The starting design was a 79-residue minibinder that laid two helices and its N-terminal loop across the strands and loops of a bacterial serine acetyltransferase. The structures and changes in binding described here all came from prediction, and none was measured.

Target sequence: MLEHYGLGVVIHPNVTIGNNVRIYQHVTVAVRSAIGSPHRIYIGNNVLIGAGAVIVSPENQGLSIGDNVKIGANAVVTKDVPSDTTVVGVPAIPIARTTSI

Starting design: SSSLNYSPDQAIILAVARAIILAEKAGVKSEGLRNMIRDLSKELFGKFSEKELIERIKEIYSEKETELAIEEMKEAAAQ

A model of the two together, with the target as the first chain:
Amino acid sequence: MLEHYGLGVVIHPNVTIGNNVRIYQHVTVAVRSAIGSPHRIYIGNNVLIGAGAVIVSPENQGLSIGDNVKIGANAVVTKDVPSDTTVVGVPAIPIARTTSI
Amino acid sequence: SSSLNYSPDQAIILAVARAIILAEKAGVKSEGLRNMIRDLSKELFGKFSEKELIERIKEIYSEKETELAIEEMKEAAAQ
């Protein structure tokens, strides 16, 4: 589902998107490979991609976003995101589970 | 035409520009991100003129954001 009618959303053709995926405005998903290469970005099921986020695959590789992932607004994702993970920031990293000392 | 832009070149141009803009706002440095920006900037300037890149980035981003992105891409490509 594209929020805000997909305003400013740009997605490379070599991207596979699962079910129940919400993509907010100005999201960019880019594959760093020539168009005929086998490399793809895979986005799983039940994923939320916050406004202005960037997902960019490594050079000559694919990239996978697992199921039940949340990508924070304006995050820059350059590595695989495991299922059931929320990532934020630049570069995007999982929200840490704080251990008080 | 459509609400989505499925151009491979445009996806790369905007990804680099957006990554630069966001990294600057966050004040964050990352070797991996910096290397990606350098490599892609070199490739883009091999394929497009500065003027062409400006026009494509300005389709989505403000004049200030576009100038920031272009400056950083030029510096990165010169490395």

The binder's N5 made backbone hydrogen bonds with target V9 and I11. Along helix 1, the binder's L14 rested on target V10, its R18 hydrogen-bonded to target N74 and the G52 backbone, and its L22 lay against target N74 and V76. The following loop covered target V90 and P91, and helix 2 reached target R32. Each step made substitutions in the current lead, the best design up to that point, and was judged against it.

The first step made S3->N and V28->S. S3 had only grazed the target, while V28 sat against target V90. The variant was predicted to bind better and became the current lead. N3 found no lasting partner, but S28 stayed against target V90 and hydrogen-bonded to its backbone. That bond plausibly helped, even as the binder's N5 lost its bond to target I11.

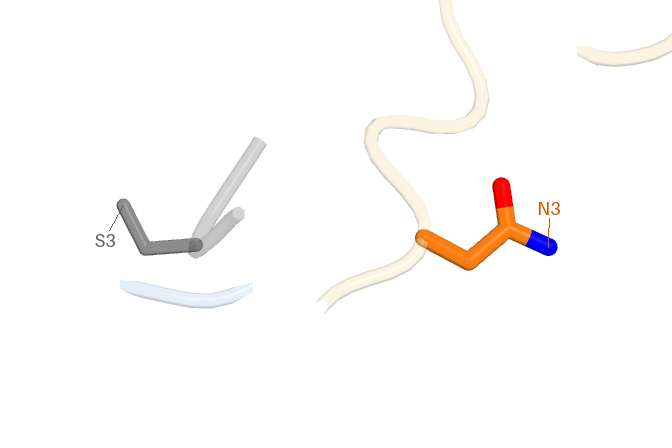
The binder's S3->N, with the old binder laid onto the new pose and no target residue near enough to draw; close-ups show old side chains gray, new ones orange and target residues blue. The close-ups each come from a single predicted structure, whose polar contacts are dashed; the text follows the consensus of the predictions, so the two can differ.

Next came A15->L and L33->Y. A15 had lightly touched target T28, A30, V54 and V56, and L33 had skimmed target V76 and V90. Predicted affinity was far lower, and the pair was dropped. The binder could not be placed reliably, so crowding by either larger side chain was only a guess.

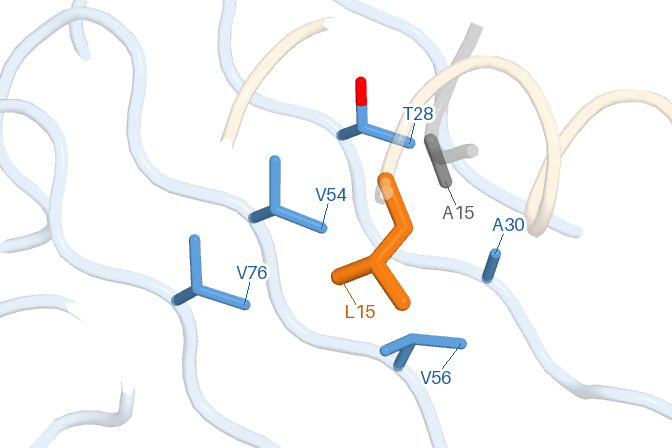
A15->L among target T28, A30, V54, V56 and V76.

The third step combined I12->M, at a residue just reaching target A30 and V31, with L22->N, which replaced the leucine against target N74 and V76. This design was far superior by the score and took over as the current lead. M12 settled against target A30 and R32, and N22 hydrogen-bonded to the backbones of target G52 and N74. An amide can satisfy exposed backbone groups as leucine cannot, though either substitution could have contributed.

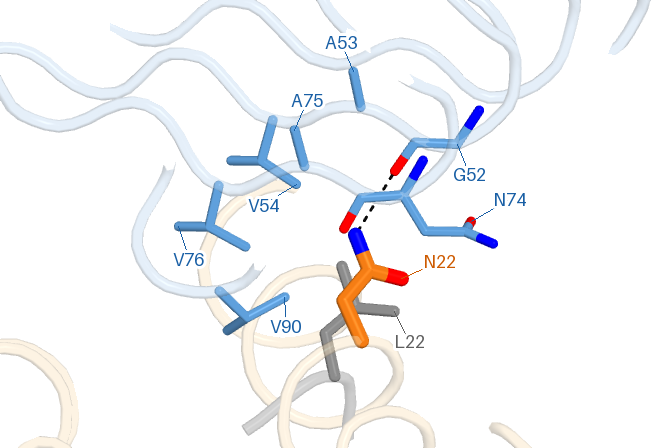
L22->N beside target G52, N74 and V76.

N22->L then exchanged that hydrogen-bonding amide for leucine, alongside I60->R, where the isoleucine had rested on target G8. The result was predicted to bind far worse and was discarded. The pose shifted, leaving L22 in only faint contact with target N74. R60 bonded to the target's G8 backbone, which apparently did not make up for what was lost.

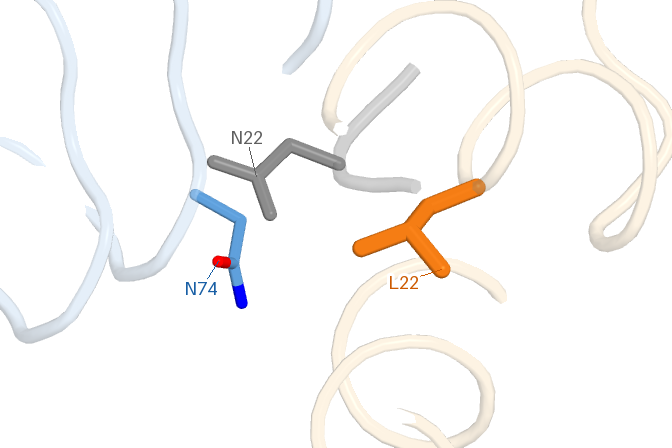
N22->L near target N74, with the old binder laid onto the new pose.

In the fifth step, L14->H and M36->L changed residues lying against target V10 and T78, respectively. Predicted affinity fell sharply, so the current lead stood. H14 still met target V10 and L36 now met target R32, but the binder's R18 lost its bonds to target G52 and N74. Histidine may have been too polar a neighbor for valine, or the shorter L36 may have seated helix 2 differently.

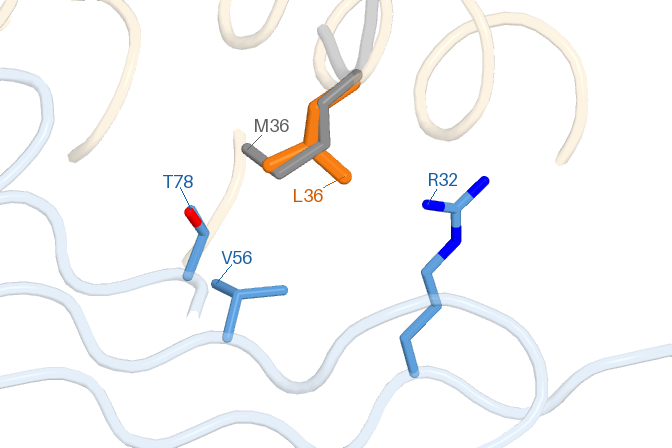
M36->L with target R32, V56 and T78.

The sixth step paired A23->M with S30->D. The alanine had scarcely reached target V90, and the serine lay on target P91. The variant was predicted to bind better, and both substitutions were carried forward. M23 now leaned on target V90, D30 stayed on target P91, and the binder's L33 closed onto target V76, V90 and P91. Fuller burial of this nonpolar patch was the likely benefit.

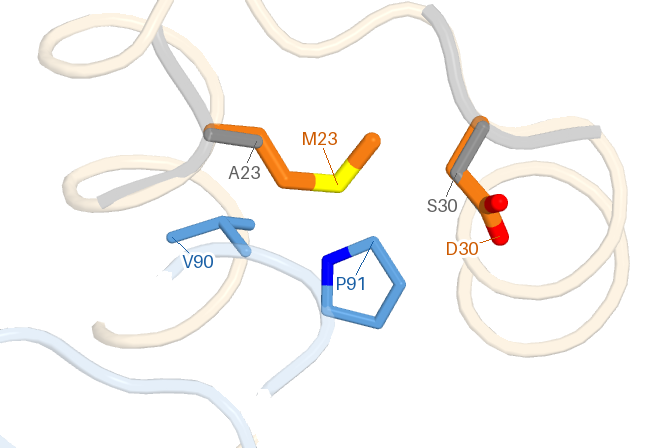
S30->D and A23->M around target V90 and P91.

R18->N and I60->E followed. R18 had bonded to target G52 and N74 and lain along target V54, while I60 contacted target G8. The pair was inferior by the score and was not kept. N18 bonded instead to target T28 and the H26 backbone, and E60 made only glancing contact. Asparagine was probably too short to stand in for arginine, though the I60 contact weakened too.

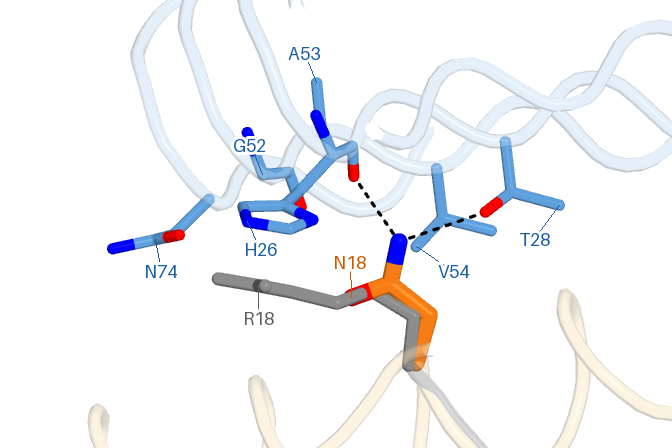
R18->N near target H26, T28, G52, V54 and N74.

The eighth step tried L4->M with N22->L. L4 had rested on target Y5 and V9 and made a backbone bond to target I11, and N22 bonded to the target's G52 and N74 backbones. Predicted affinity was lower, and the current lead was unchanged. M4 kept only its backbone bond. L22 still fitted against target N74 and V76 but could not hydrogen-bond, suggesting that filling the space was not enough.

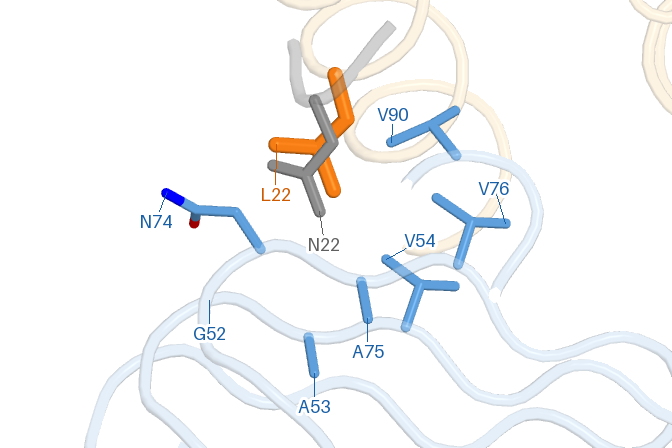
N22->L beside target G52, N74 and V76.

K25->H and Y61->S came next, at a lysine that brushed target N74 and a tyrosine set against target H26. This variant was predicted to bind worse and was set aside. Neither new residue held a contact, and the binder's R18 let go of target G52 and N74. The tyrosine ring may have helped steady that region.

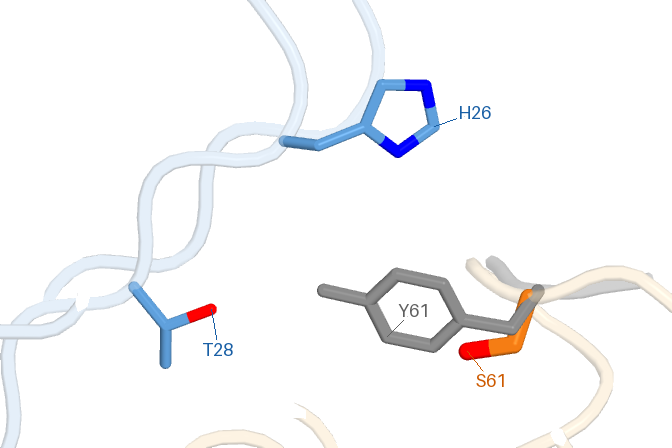
Y61->S near target H26 and T28.

The tenth step made Y6->W and L40->D. Y6 had lain on target V10 with a backbone bond to target I11, and L40 had leaned on target R32. By the score the design was inferior, and it went no further. D40 formed a salt bridge with target R32, but W6 lost steady contact. An exposed charge pair perhaps could not repay the loosened N-terminal loop.

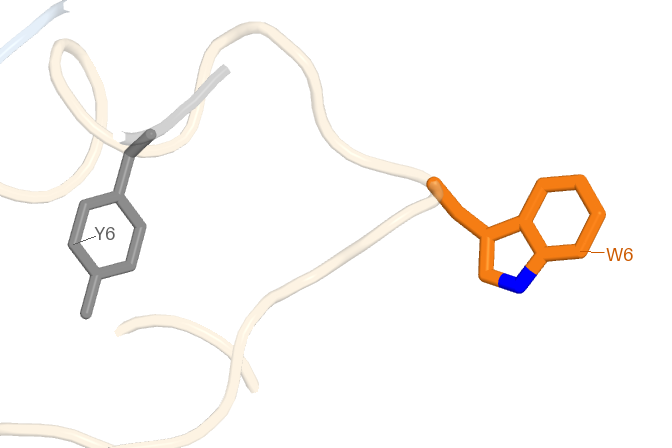
Y6->W, with the old binder laid onto the new pose and no target residue within drawing range.

L4->Y and N22->H then put rings in place of the leucine on target Y5 and V9 and the asparagine bonded to target G52 and N74. Predicted affinity dropped, and neither was retained. Y4 rested on target V9 and I11, but the loop's backbone bonds to target I11 vanished. H22 kept only the bond to target G52, and the binder's R18 traded its usual partners for the target's H26 backbone. The extra bulk seemed to disturb both networks.

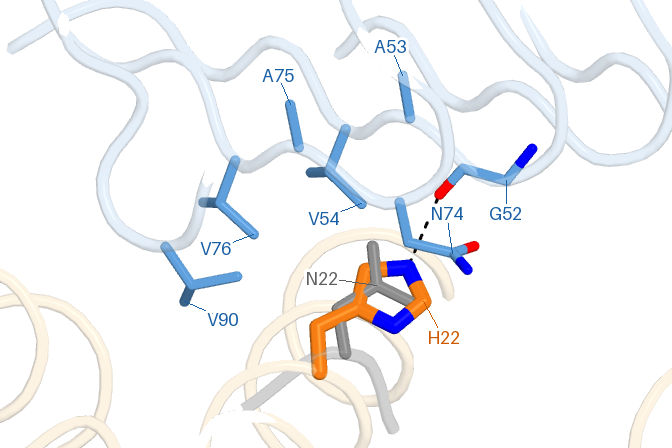
N22->H beside target G52, N74 and V76.

The twelfth step introduced A19->K, where the alanine just touched target V54 and V76, and L33->A, where the leucine covered target V76, V90 and P91. The variant was predicted to bind far worse and was rejected. No trustworthy pose emerged. Pushing a charge toward valines and stripping away hydrophobic cover were both plausible causes.

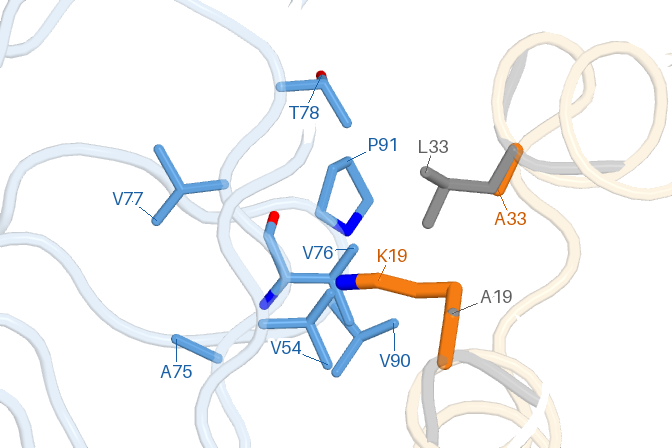
L33->A and A19->K near target V54, V76, V90 and P91, with the variant laid onto the earlier design's pose.

A15->S and R18->L altered the alanine resting on target T28 and the arginine bonded to target G52 and N74. The pair was inferior by the score, leaving the current lead in place. S15 made only weak contacts, while L18 lay against target G52 and V54 without hydrogen bonds. Losing the arginine's polar tip was a likely cost.

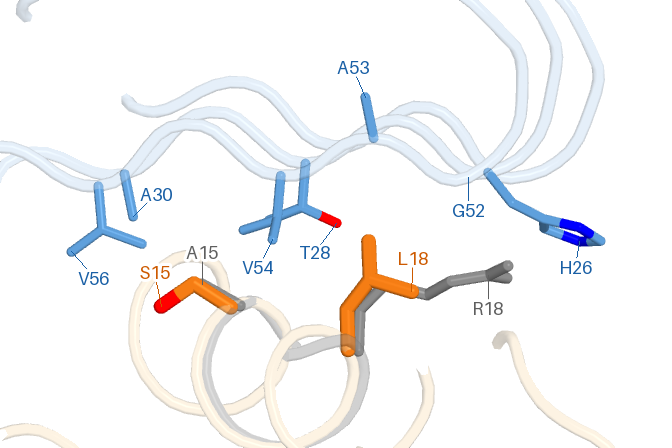
R18->L and A15->S near target T28, A30, G52 and V54.

The fourteenth step joined Y6->W to Y61->H, replacing the tyrosines on target V10 and H26, respectively. Predicted affinity was lower, and both were discarded. W6 merely grazed target I11, H12 and P13, and H61 had no stable partner. The binder's L4 and R18 also lost their hydrogen bonds, suggesting that these rings had supported contacts beyond their own.

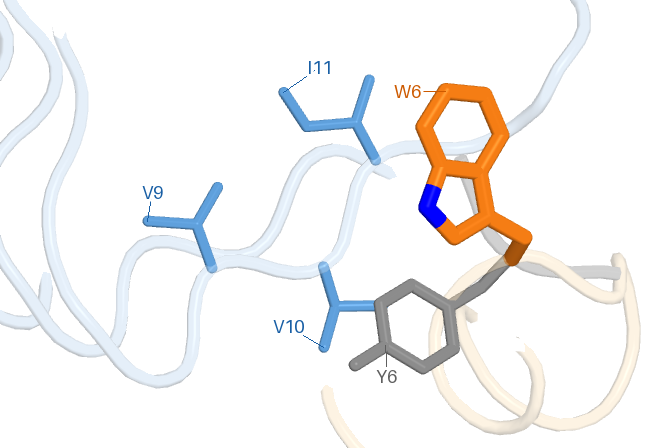
Y6->W near target V9, V10 and I11.

R18->M was then tested with K25->R. The arginine had bonded to target G52 and N74, and the lysine hardly reached target N74. The design was predicted to bind worse and was not adopted. R25 remained marginal, and M18 spread over target T28, G52 and V54 without hydrogen bonds. Length alone apparently could not replace the guanidinium group.

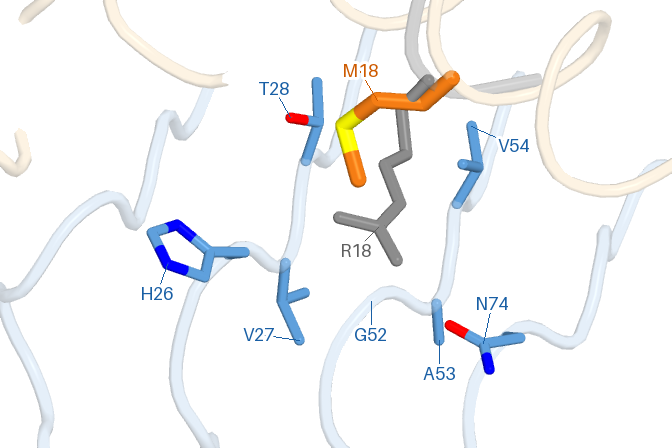
R18->M among target T28, G52, V54 and N74.

The sixteenth step brought N22->T, at the residue bonded to target G52 and N74, and L40->I, at the one against target R32. It was far inferior by the score, and the current lead held. I40 kept its contact. T22 touched target N74, V76 and V90 but made neither backbone bond, probably because its hydroxyl lacked the reach and geometry of an amide.

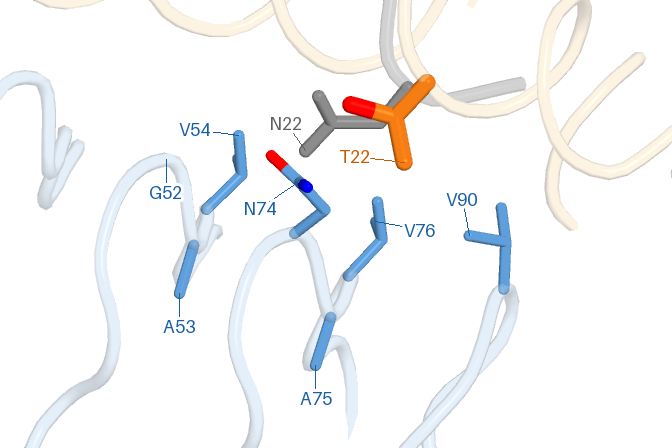
N22->T with target G52, N74, V76 and V90.

N5->A and L33->V shortened an asparagine by then only skimming target I11, H12 and P13, and the leucine over target V76, V90 and P91. Predicted affinity was essentially unchanged, and the current lead was retained. A5 met target P13 and V33 kept the leucine's partners, although the binder's L4 lost its backbone bond. A somewhat smaller aliphatic residue seemed adequate at position 33.

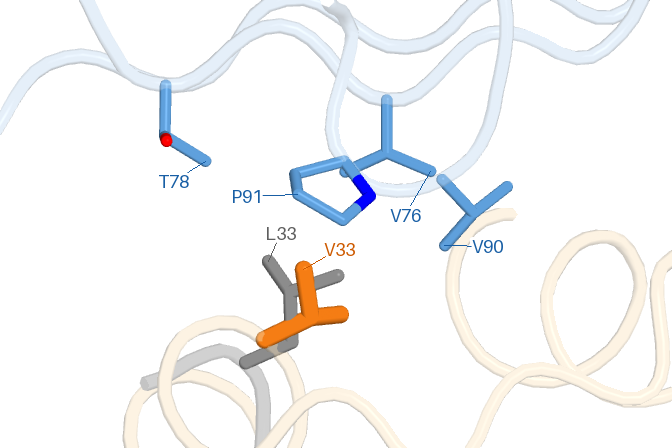
L33->V against target V76, T78, V90 and P91.

The eighteenth step made M12->Q and K25->S. M12 had lain against target A30 and R32, while K25 only brushed target N74. The variant was predicted to bind worse and was dropped. Q12 bonded to the target's V31 backbone but gave up the methionine's close fit, and S25 held no contact. Nonpolar contact may have been worth more here than a hydrogen bond.

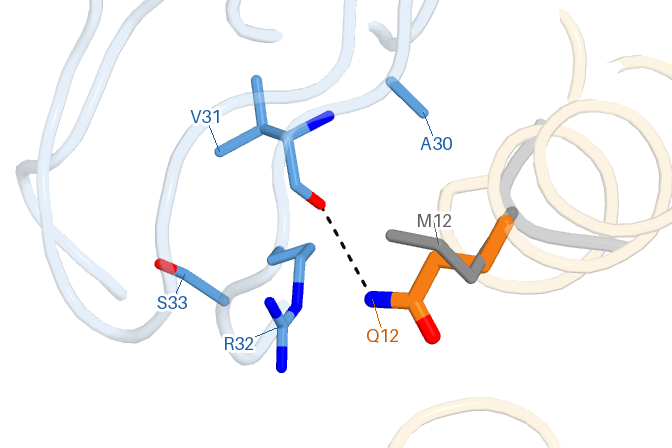
M12->Q near target A30, V31, R32 and S33.

A26->V and S28->I enlarged two residues against target V90, the serine also being bonded to its backbone. Predicted affinity was far lower, so neither was kept. V26 stayed in contact, but I28 drew away and could not make the bond, and the binder's Y6 lost its bond to target I11. Like the original valine, isoleucine lacked the hydroxyl that seemed to suit this spot.

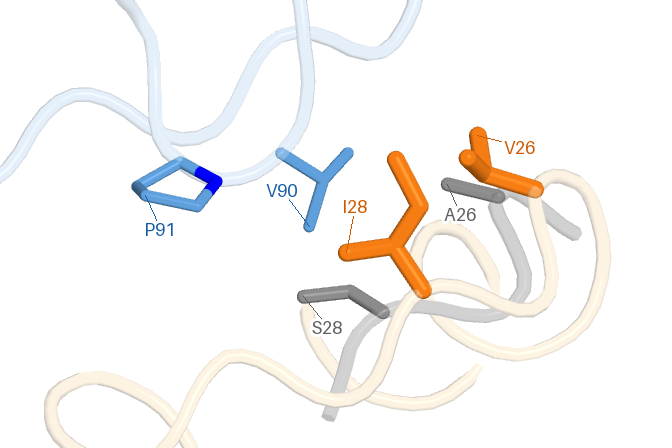
S28->I and A26->V beside target V90 and P91.

The best design overall came from the sixth step and carried S3->N, I12->M, L22->N, A23->M, V28->S and S30->D. It was predicted to bind far better than the start, with a confidently modelled interface.

Final design: SSNLNYSPDQAMILAVARAIINMEKAGSKDEGLRNMIRDLSKELFGKFSEKELIERIKEIYSEKETELAIEEMKEAAAQ

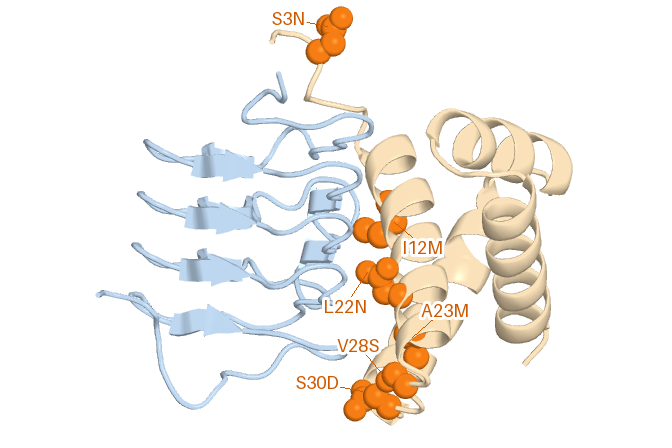
The whole final complex, with the target pale blue, the binder pale orange and side chains that differ from the start as orange spheres.

Because substitutions came in pairs, the lessons for single positions were inferences. Most consistently, the predictions favored arginine at binder position 18 and asparagine at 22, both hydrogen-bonding to target G52 and N74. Around target V76, V90 and P91 they favored methionine at 23, a small hydrogen-bonding serine at 28, and leucine or valine at 33. Elsewhere they favored methionine at 12 against target A30 and R32, tyrosine at 61 against target H26, and L4 and Y6 holding the binder's loop along target V9 to I11. They disfavored purely nonpolar side chains at 18, 22 and 28, tryptophan at 6 and, less certainly, larger residues in place of the binder's alanines at 15, 19 and 26.